Designing a minibinder against a probable chorismate pyruvate-lyase

The target was a probable chorismate pyruvate-lyase from Paraglaciecola.

Target sequence: MFTIPSPCLKNWLLDTGSLTERLQSQCTSFHLTLVGQRQAQITLEEFRRVSAPNQELNLEEWQVREVLLWGDNQPWVFARSILPQRLCESDFVNLNTKPLGQLIFNDERFKRMPFELTHMSPSKDFLEKLHIESEMKLWGRRSAFTFEDLQMTVSEVFLPNSPAYQEMK

Starting binder sequence: YLPYLKPLPPEQRRRAEAEYDALVGVVNGDSWLVVVEETPEGIERTFYPGVTEREKEEVIALLRQ

Co-folded model of the target and the binder:
């Protein structure tokens, strides 16, 4: 049975503001877990999204950064970013414990392209570990950004207990 | 911390890794459905090729709210 997504979810998915600041406003305790950041595991589709049509993939030119954003000790957002290596080497990115969304929002040199949307159906085992009794579909978004001549992407999946899935009452 | 980073029996560990890979696949992959932009005239949407009718209906329902 498919449930029509609530208006709250659309508002979260299309919000051009700082996702990090919005998440912080929804909880008492906020923190970030760096899952990993390294020069591997970029997919061809991701590479084509950030590169010129004829550019050859060179893994040393890119880093993949994955984080979890937590509200009140629950995982709320999984984020995966495809970042130019040159950006990662600047002092700008040396603060690896900070959410990239906060940095991007506060610096007008970053220019955002329109959001792309997707969804997925998580397994029952995944939902049970989060104490969710009913099946639900998860939604995600991706933005491409430019910074000077560099291009990158940030993708976010809203996890089951996030405020994005709470109905407005 | 991810729940799947705890020590687990091998079978449970493989399942947890598969769930993580599926989540990563959503954000990495070919599953992107639509480009969406809010304009003064409304929400514009452009579906990727190959998106099914059901997927389009789900996105349209989301965007009508």
């Amino acid at each position: 049975m498919f449930t029509i997504p609530s208006p709250c979810l659309k508002n979260w998915l299309l919000d051009t503001g700082s996702l990090t600041e919005r998440l912080q406003s929804q909880c008492t305790s906020f923190h970030l877990t760096l899952v990993g950041q390294r020069q591997a595991q970029i997919t061809l589709e991701e590479f084509r999204r950030v590169s010129a049509p004829n550019q050859e993939l060179n893994l040393e030119e890119w880093q993949v950064r994955e984080v979890l954003l937590w509200g009140d000790n629950q995982p709320w957002v999984f984020a995966r970013s495809i970042l130019p290596q040159r950006l990662c080497e600047s002092d700008f990115v040396n603060l690896n414990t900070k959410p990239l969304g906060q940095l991007i929002f506060n610096d007008e040199r970053f220019k955002r392209m329109p959001f792309e949307l997707t969804h997925m159906s998580p397994s029952k085992d995944f939902l049970e570990k989060l104490h969710i009794e009913s099946e639900m579909k998860l939604w995600g978004r991706r933005s491409a950004f430019t910074f000077e001549d560099l291009q990158m992407t940030v993708s976010e999946v809203f996890l089951p207990n996030s405020p994005a899935y709470q109905e407005m009452k | 911390y991810l729940p799947y980073l705890k020590p687990l029996p091998p079978e449970q560990r493989r399942r947890a890794e598969a769930e993580y890979d599926a989540l990563v696949g959503v954000v990495n992959g070919d599953s992107w459905l639509v480009v969406v932009e809010e304009t003064p005239e409304g929400i514009e949407r452009t579906f990727y090729p190959g998106v099914t009718e059901r997927e389009k209906e789900e996105v349209i329902a989301l965007l009508r709210q």

Every structure and every effect on binding described here was predicted by computation, not measured.

The first design made the edits W32T and E37W in the starting binder, and predicted binding was sharply reduced. W32, on a binder loop, had rested against target E116, L117, T118, R141, R142 and S155, while E37, on the first strand, had touched target P114. The variant could not be placed reliably on the target. Threonine covers far less surface than tryptophan, which is a plausible cause, though either edit could have contributed. The starting binder remained the incumbent.

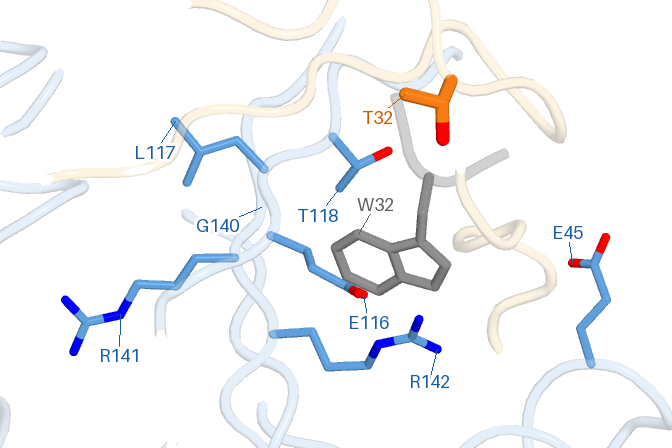
Binder edit W32T, with the old side chain gray, the new one orange and target residues, including E116, L117, T118 and R142, blue. Each close-up shows one of several predicted models, with close polar atoms joined by dashes; a bond that most other predictions lack is treated as absent in the text.

E19V and N28H, both in the binder's first helix, improved the modelled interface. E19 had only grazed target F126 and K129, whereas valine nestled among target L68, F78, F126 and L159, a hydrophobic patch that should suit it better than a carboxylate. H28 kept the asparagine's contact with target R80 and added hydrogen bonds to target E66 and R80, plus a backbone hydrogen bond to T43. The binder shifted, bringing its Y4 onto target L34, V35 and G36 at the cost of some helix contacts. Both edits were carried forward, their separate contributions unknown.

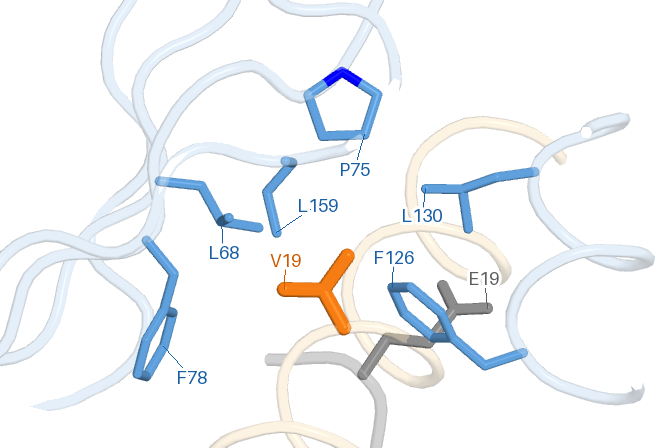
E19V among target L68, F78, F126 and L159, with the old binder superimposed on the new pose.

With Y4M and L62D, predicted affinity decreased steeply. Y4 had lain along target L34, V35 and G36, and L62, in the binder's second helix, had fitted against target L9, L13 and W139. No dependable arrangement of the complex emerged. Pushing a charged aspartate into that nonpolar patch would be costly, although losing the tyrosine may also have mattered.

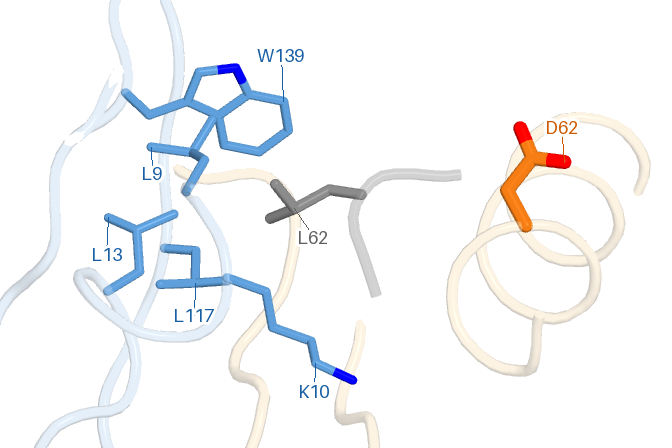
L62D near target L9, L13 and W139, with the variant superimposed on the earlier pose.

A design pairing A16L with E58Q ranked lower than the incumbent. In the first helix, leucine reached target L68, which alanine had scarcely met. In the second, glutamine preserved the hydrogen bond to target H119 but gave up the salt bridge to target K137. That lost charge pair may have outweighed the added packing, though binder Y4 and L5 also lost contacts around target V35.

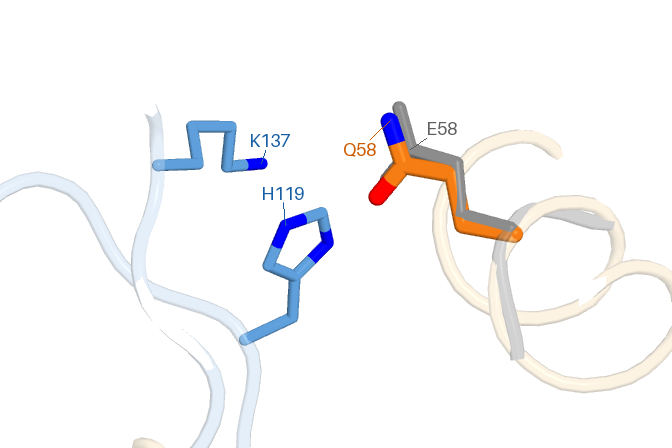
E58Q beside target H119 and K137.

A22F with V34F was predicted to destabilize the complex. Both rings found additional surface: F22 extended from target F126 to M120 and P122, and F34 kept its backbone pairing with target L117 while reaching T118 and H119. Elsewhere, however, binder L23 lost target M120, and binder H28 lost target R80. The extra bulk may have displaced neighbours that were already well seated.

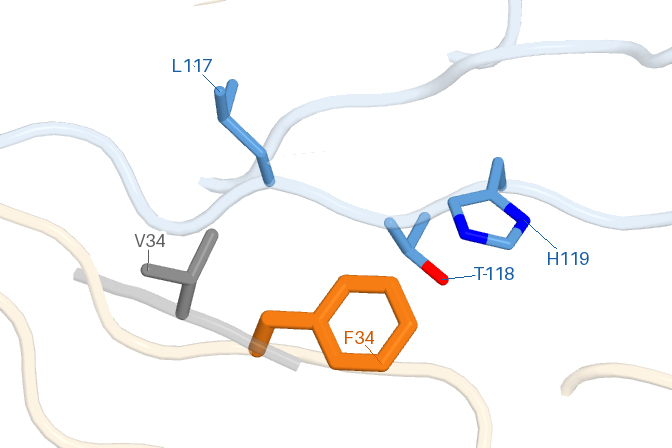
V34F alongside target L117, T118 and H119.

The next design combined A18F and V27T, and the modelled interface deteriorated badly. V27 had leaned on target F78 and R80, but threonine, similar in shape and more polar, made only glancing contact with target E46 and R80. The binder moved, so that its position 18 met target R38 instead of K129 and its Y4 left the target strand. Either the new ring or the new hydroxyl could have unseated the helix.

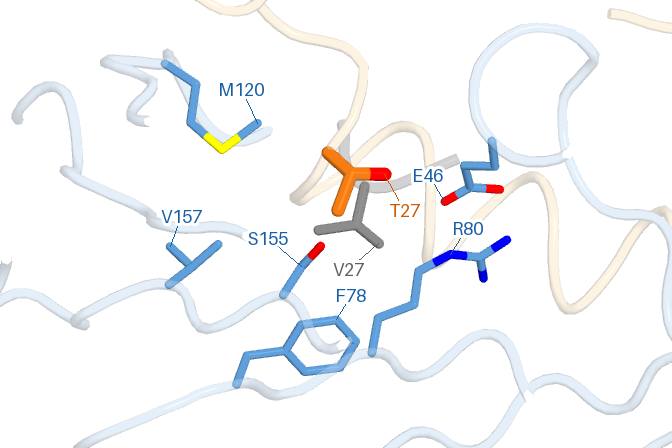
V27T with target E46, F78, R80 and neighbouring residues.

R15N and Y48R left predicted binding essentially unchanged. Binder position 15 exchanged a hydrogen bond to target Q74 for contact with target L130. Loop position 48 exchanged its hydrogen bond to target E116 for a salt bridge to E45, while approaching the like charge of target R142. The gains and losses seemed to cancel, and neither edit was kept.

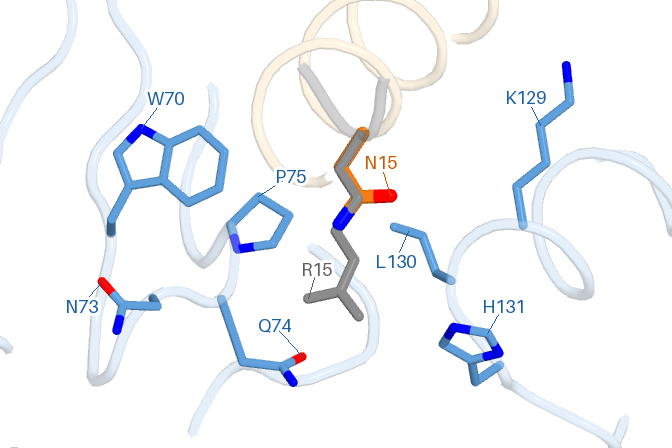
R15N in the vicinity of target Q74, P75 and L130.

Predicted affinity decreased with A16M and V27Q. Methionine reached target L68, much as leucine had, but glutamine hardly engaged target F78 and R80, where valine had been seated. The binder again shifted and its Y4 lost its contacts. Both polar replacements of V27 had now loosened the local packing, suggesting a preference for a nonpolar side chain, though neither was tested alone.

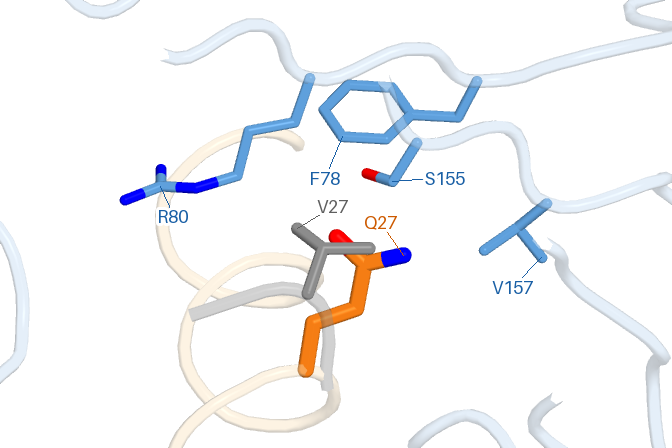
V27Q facing target F78, R80, S155 and V157.

The adjacent loop edits S31G and W32D gave a design that ranked far lower. S31 had hydrogen-bonded to target T118 through both backbone and side chain, and W32 had spread over the neighbouring target strands. The variant had no trustworthy docked position. Glycine removed a hydroxyl and added flexibility, while aspartate replaced a broad ring with a negative charge at a site bordered by target E116; both were plausible liabilities.

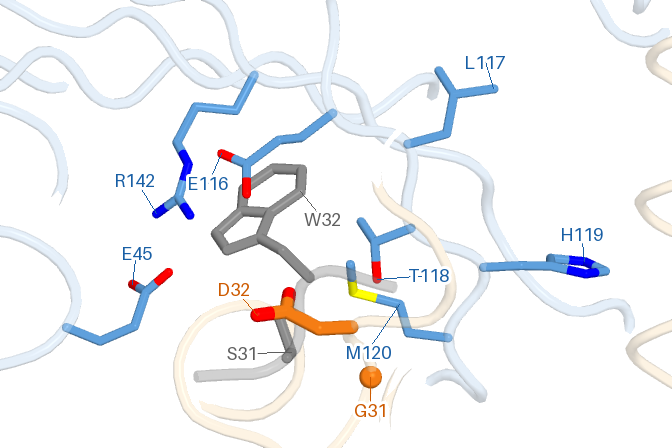
S31G and W32D with target E116, L117, T118 and R142.

E11D, made alone, had no appreciable effect on predicted binding. The glutamate, early in the first helix, had just brushed target H131, and the shorter aspartate found no consistent partner. There was apparently little to lose at this peripheral position, and the incumbent stood.

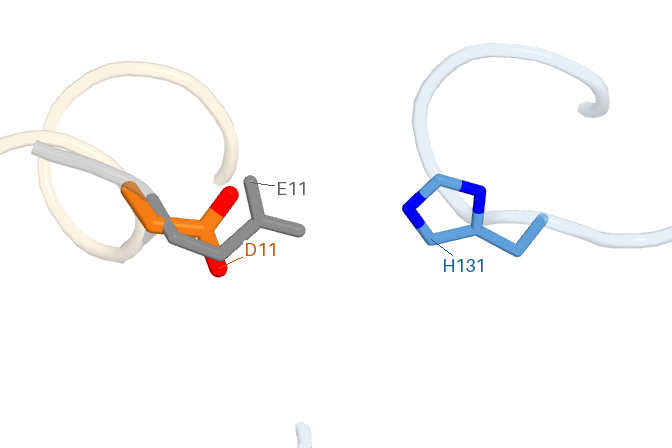
E11D near target H131.

R15K together with Q65S increased predicted affinity. Lysine retained the hydrogen bond to target Q74 and also lay against P75. At the binder's C terminus, serine kept the backbone hydrogen bond to target K10 and added a bond to the backbone of target S6. Binder Q12 gained hydrogen bonds to target H31 and N73, and binder R14 to the backbone of target K129. A better polar fit at the margins may explain the gain, which could not be assigned to either edit. This design became the incumbent.

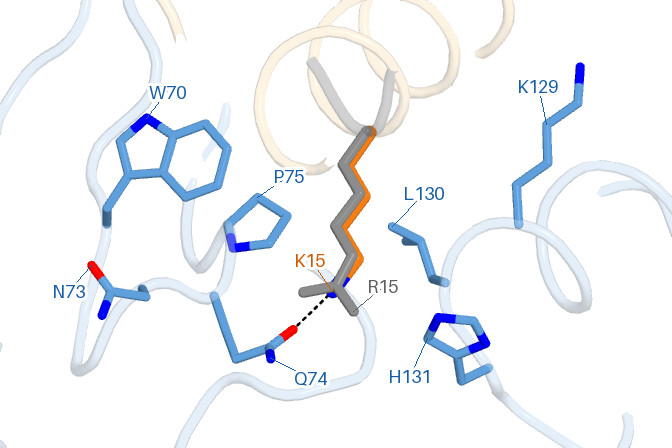
R15K beside target N73, Q74, P75 and K129.

When V19A and Y20R were introduced, the modelled interface deteriorated. V19 had sat among target L68, P75, F78, F126 and L159, and alanine held none of these contacts. Y20 had covered target V35 and F78, whereas arginine ended up near the positive charge of target R38. The binder shifted, probably through some combination of lost hydrophobic packing and repulsion.

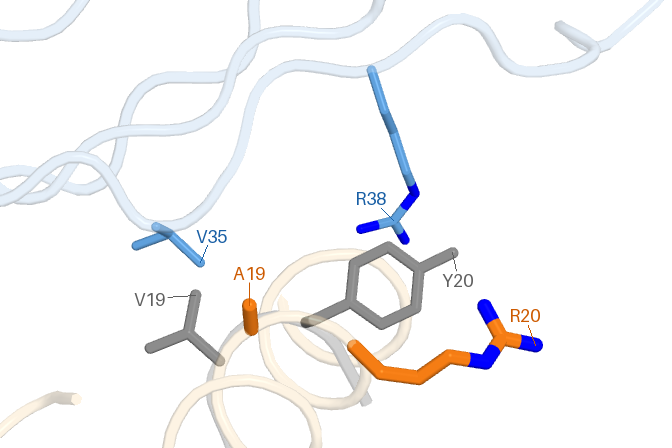
V19A and Y20R with target V35 and R38, the old binder overlaid on the new pose.

H28K and V34E were predicted to destabilize the complex severely. Lysine kept the histidine's contacts with target T43, E46 and R80, but brought a positive charge close to that arginine. Glutamate maintained the backbone pairing with target L117 yet lost the valine's packing against it. Either charge could have been responsible, and intact backbone hydrogen bonds were evidently not enough to compensate.

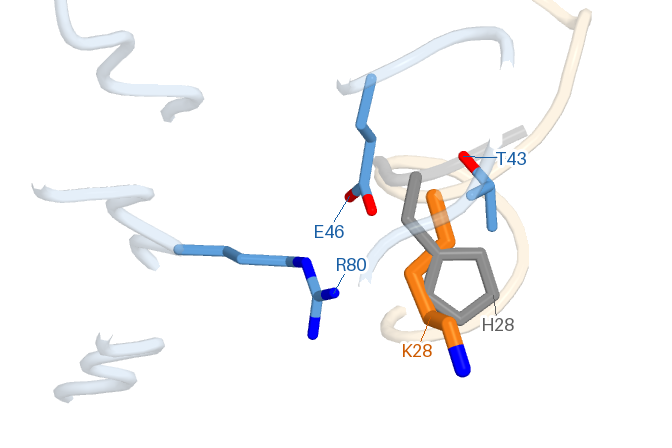
H28K next to target T43, E46 and R80.

The single edit H28S improved predicted binding. Serine kept the backbone hydrogen bond to target T43 and the contact with R80, while giving up packing on target T43 and E46. The hydrogen bonds recently gained by binder Q12 and R14 also disappeared, so the contacts did not explain the result. A small, neutral residue may simply have been easier to accommodate beside target R80. S28 was carried forward in the new incumbent.

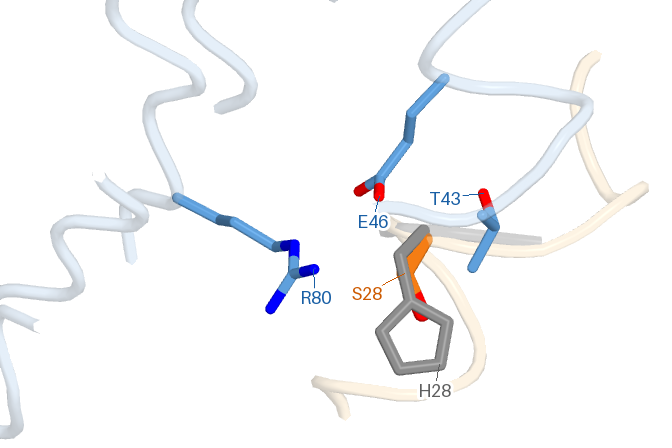
H28S with target T43, E46 and R80.

A design carrying Y20E and V36Y ranked much lower. Glutamate still touched target V35 and F78, but put an acid on a nonpolar surface and close to target E66. On the binder's strand, Y36 retained the backbone bond to target F115 and contact with L14, but lost target L117. Both charged replacements of Y20 had thus met a like charge on the target, although each came with a second edit that could share the blame.

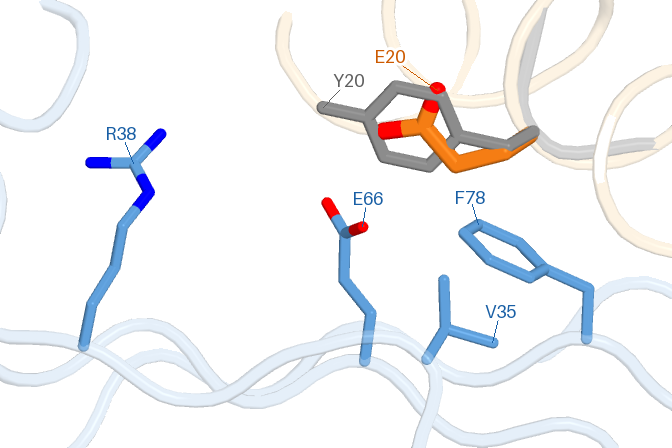
Y20E among target V35, R38, E66 and F78.

With W32D and S65D, predicted binding was greatly reduced. The modelling settled on no credible complex, so the new contacts could not be read. In the incumbent, S65 had offered only a backbone hydrogen bond to target K10, whereas W32 had spanned target E116 to T118, R141, R142 and S155. Loss of the ring was the likelier cause, since every design with a small polar or charged residue there had fared this way.

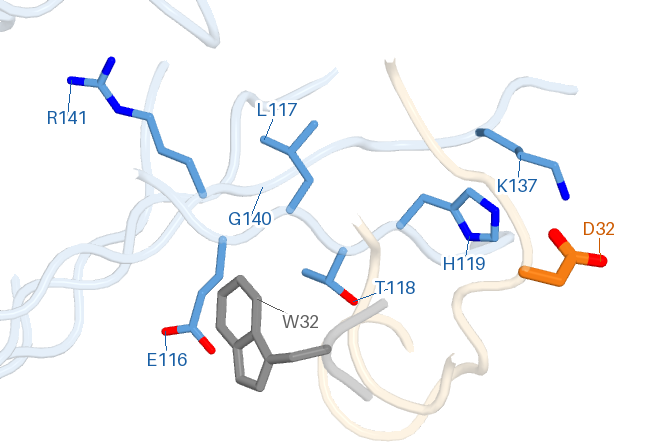
W32D near target E116, L117, T118 and R141, with the variant overlaid on the earlier pose.

W32F on its own left predicted affinity about where it was. Phenylalanine reproduced the tryptophan's contacts except that with target S155. This suggested that the site needed an aromatic face, or at least comparable nonpolar bulk, more than the indole itself. The incumbent kept its tryptophan.

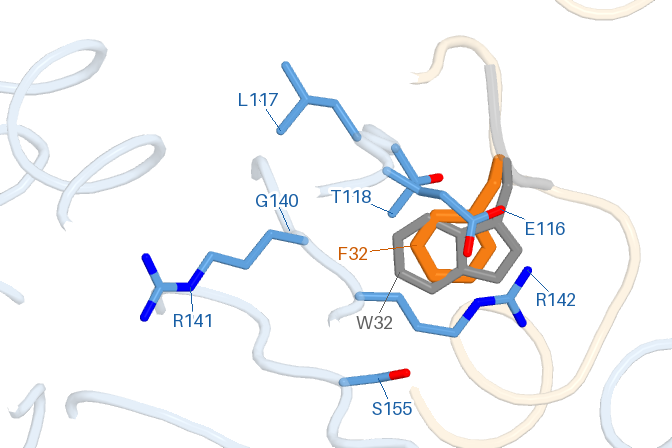
W32F against target E116, L117, T118, R141, R142 and S155.

V36F combined with Y48K ranked about level with the incumbent and was not adopted. F36 kept the backbone bond to target F115 and, unlike the earlier tyrosine, stayed on target L117, trading contact with L14 for packing on F115. K48 formed salt bridges to target E45 and E116, but its closeness to target R142 may have offset them, much as with arginine at this position.

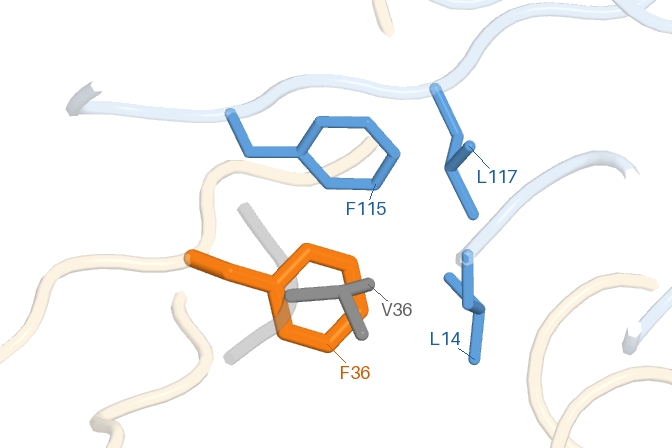
V36F beside target L14, F115 and L117.

The best design overall was the one produced by H28S, which differed from the start by R15K, E19V, N28S and Q65S. It ranked far higher than the starting binder, and its interface was predicted with confidence.

Final binder sequence: YLPYLKPLPPEQRRKAEAVYDALVGVVSGDSWLVVVEETPEGIERTFYPGVTEREKEEVIALLRS

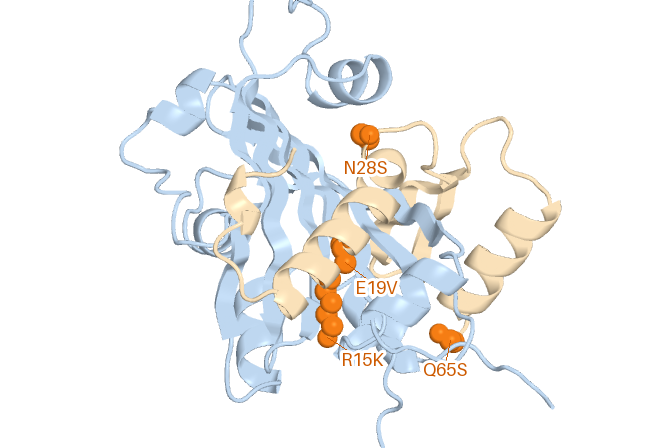
The whole final complex, with the target pale blue, the binder pale orange and the side chains that differ from the start as orange spheres.

Taken together, the predictions favored a binder whose first helix laid a nonpolar face across the region around target F78. That meant a hydrophobic residue such as valine at binder position 19, an uncharged aromatic at 20 and valine at 27, with L23 and V26 contacting target M120. Serine did best at binder position 28, beside target R80, and was the only improvement isolated by a single edit. At the margins, binder K15 and S65 were favored as a pair.

The rest of the modelled interface rested on the binder's loop, strand and second helix. Binder S31 hydrogen-bonded to target T118, position 32 took either tryptophan or phenylalanine, and L33, V34 and V36 paired through their backbones with target L117 and F115. In the second helix, the favored designs kept a hydrophobic L62 against target L9, L13 and W139, and an acidic E58 opposite target K137. Binder positions 11 and 48 were more forgiving.

Mostly on the evidence of paired edits, the predictions argued against small polar or acidic residues at binder position 32, polar ones at 27, alanine at 19, and charges at 20, 34 or 62. They also disfavored lysine beside target R80, and gave no reward for extra bulk at binder positions 16, 18, 22, 34 or 36, even where it added contacts.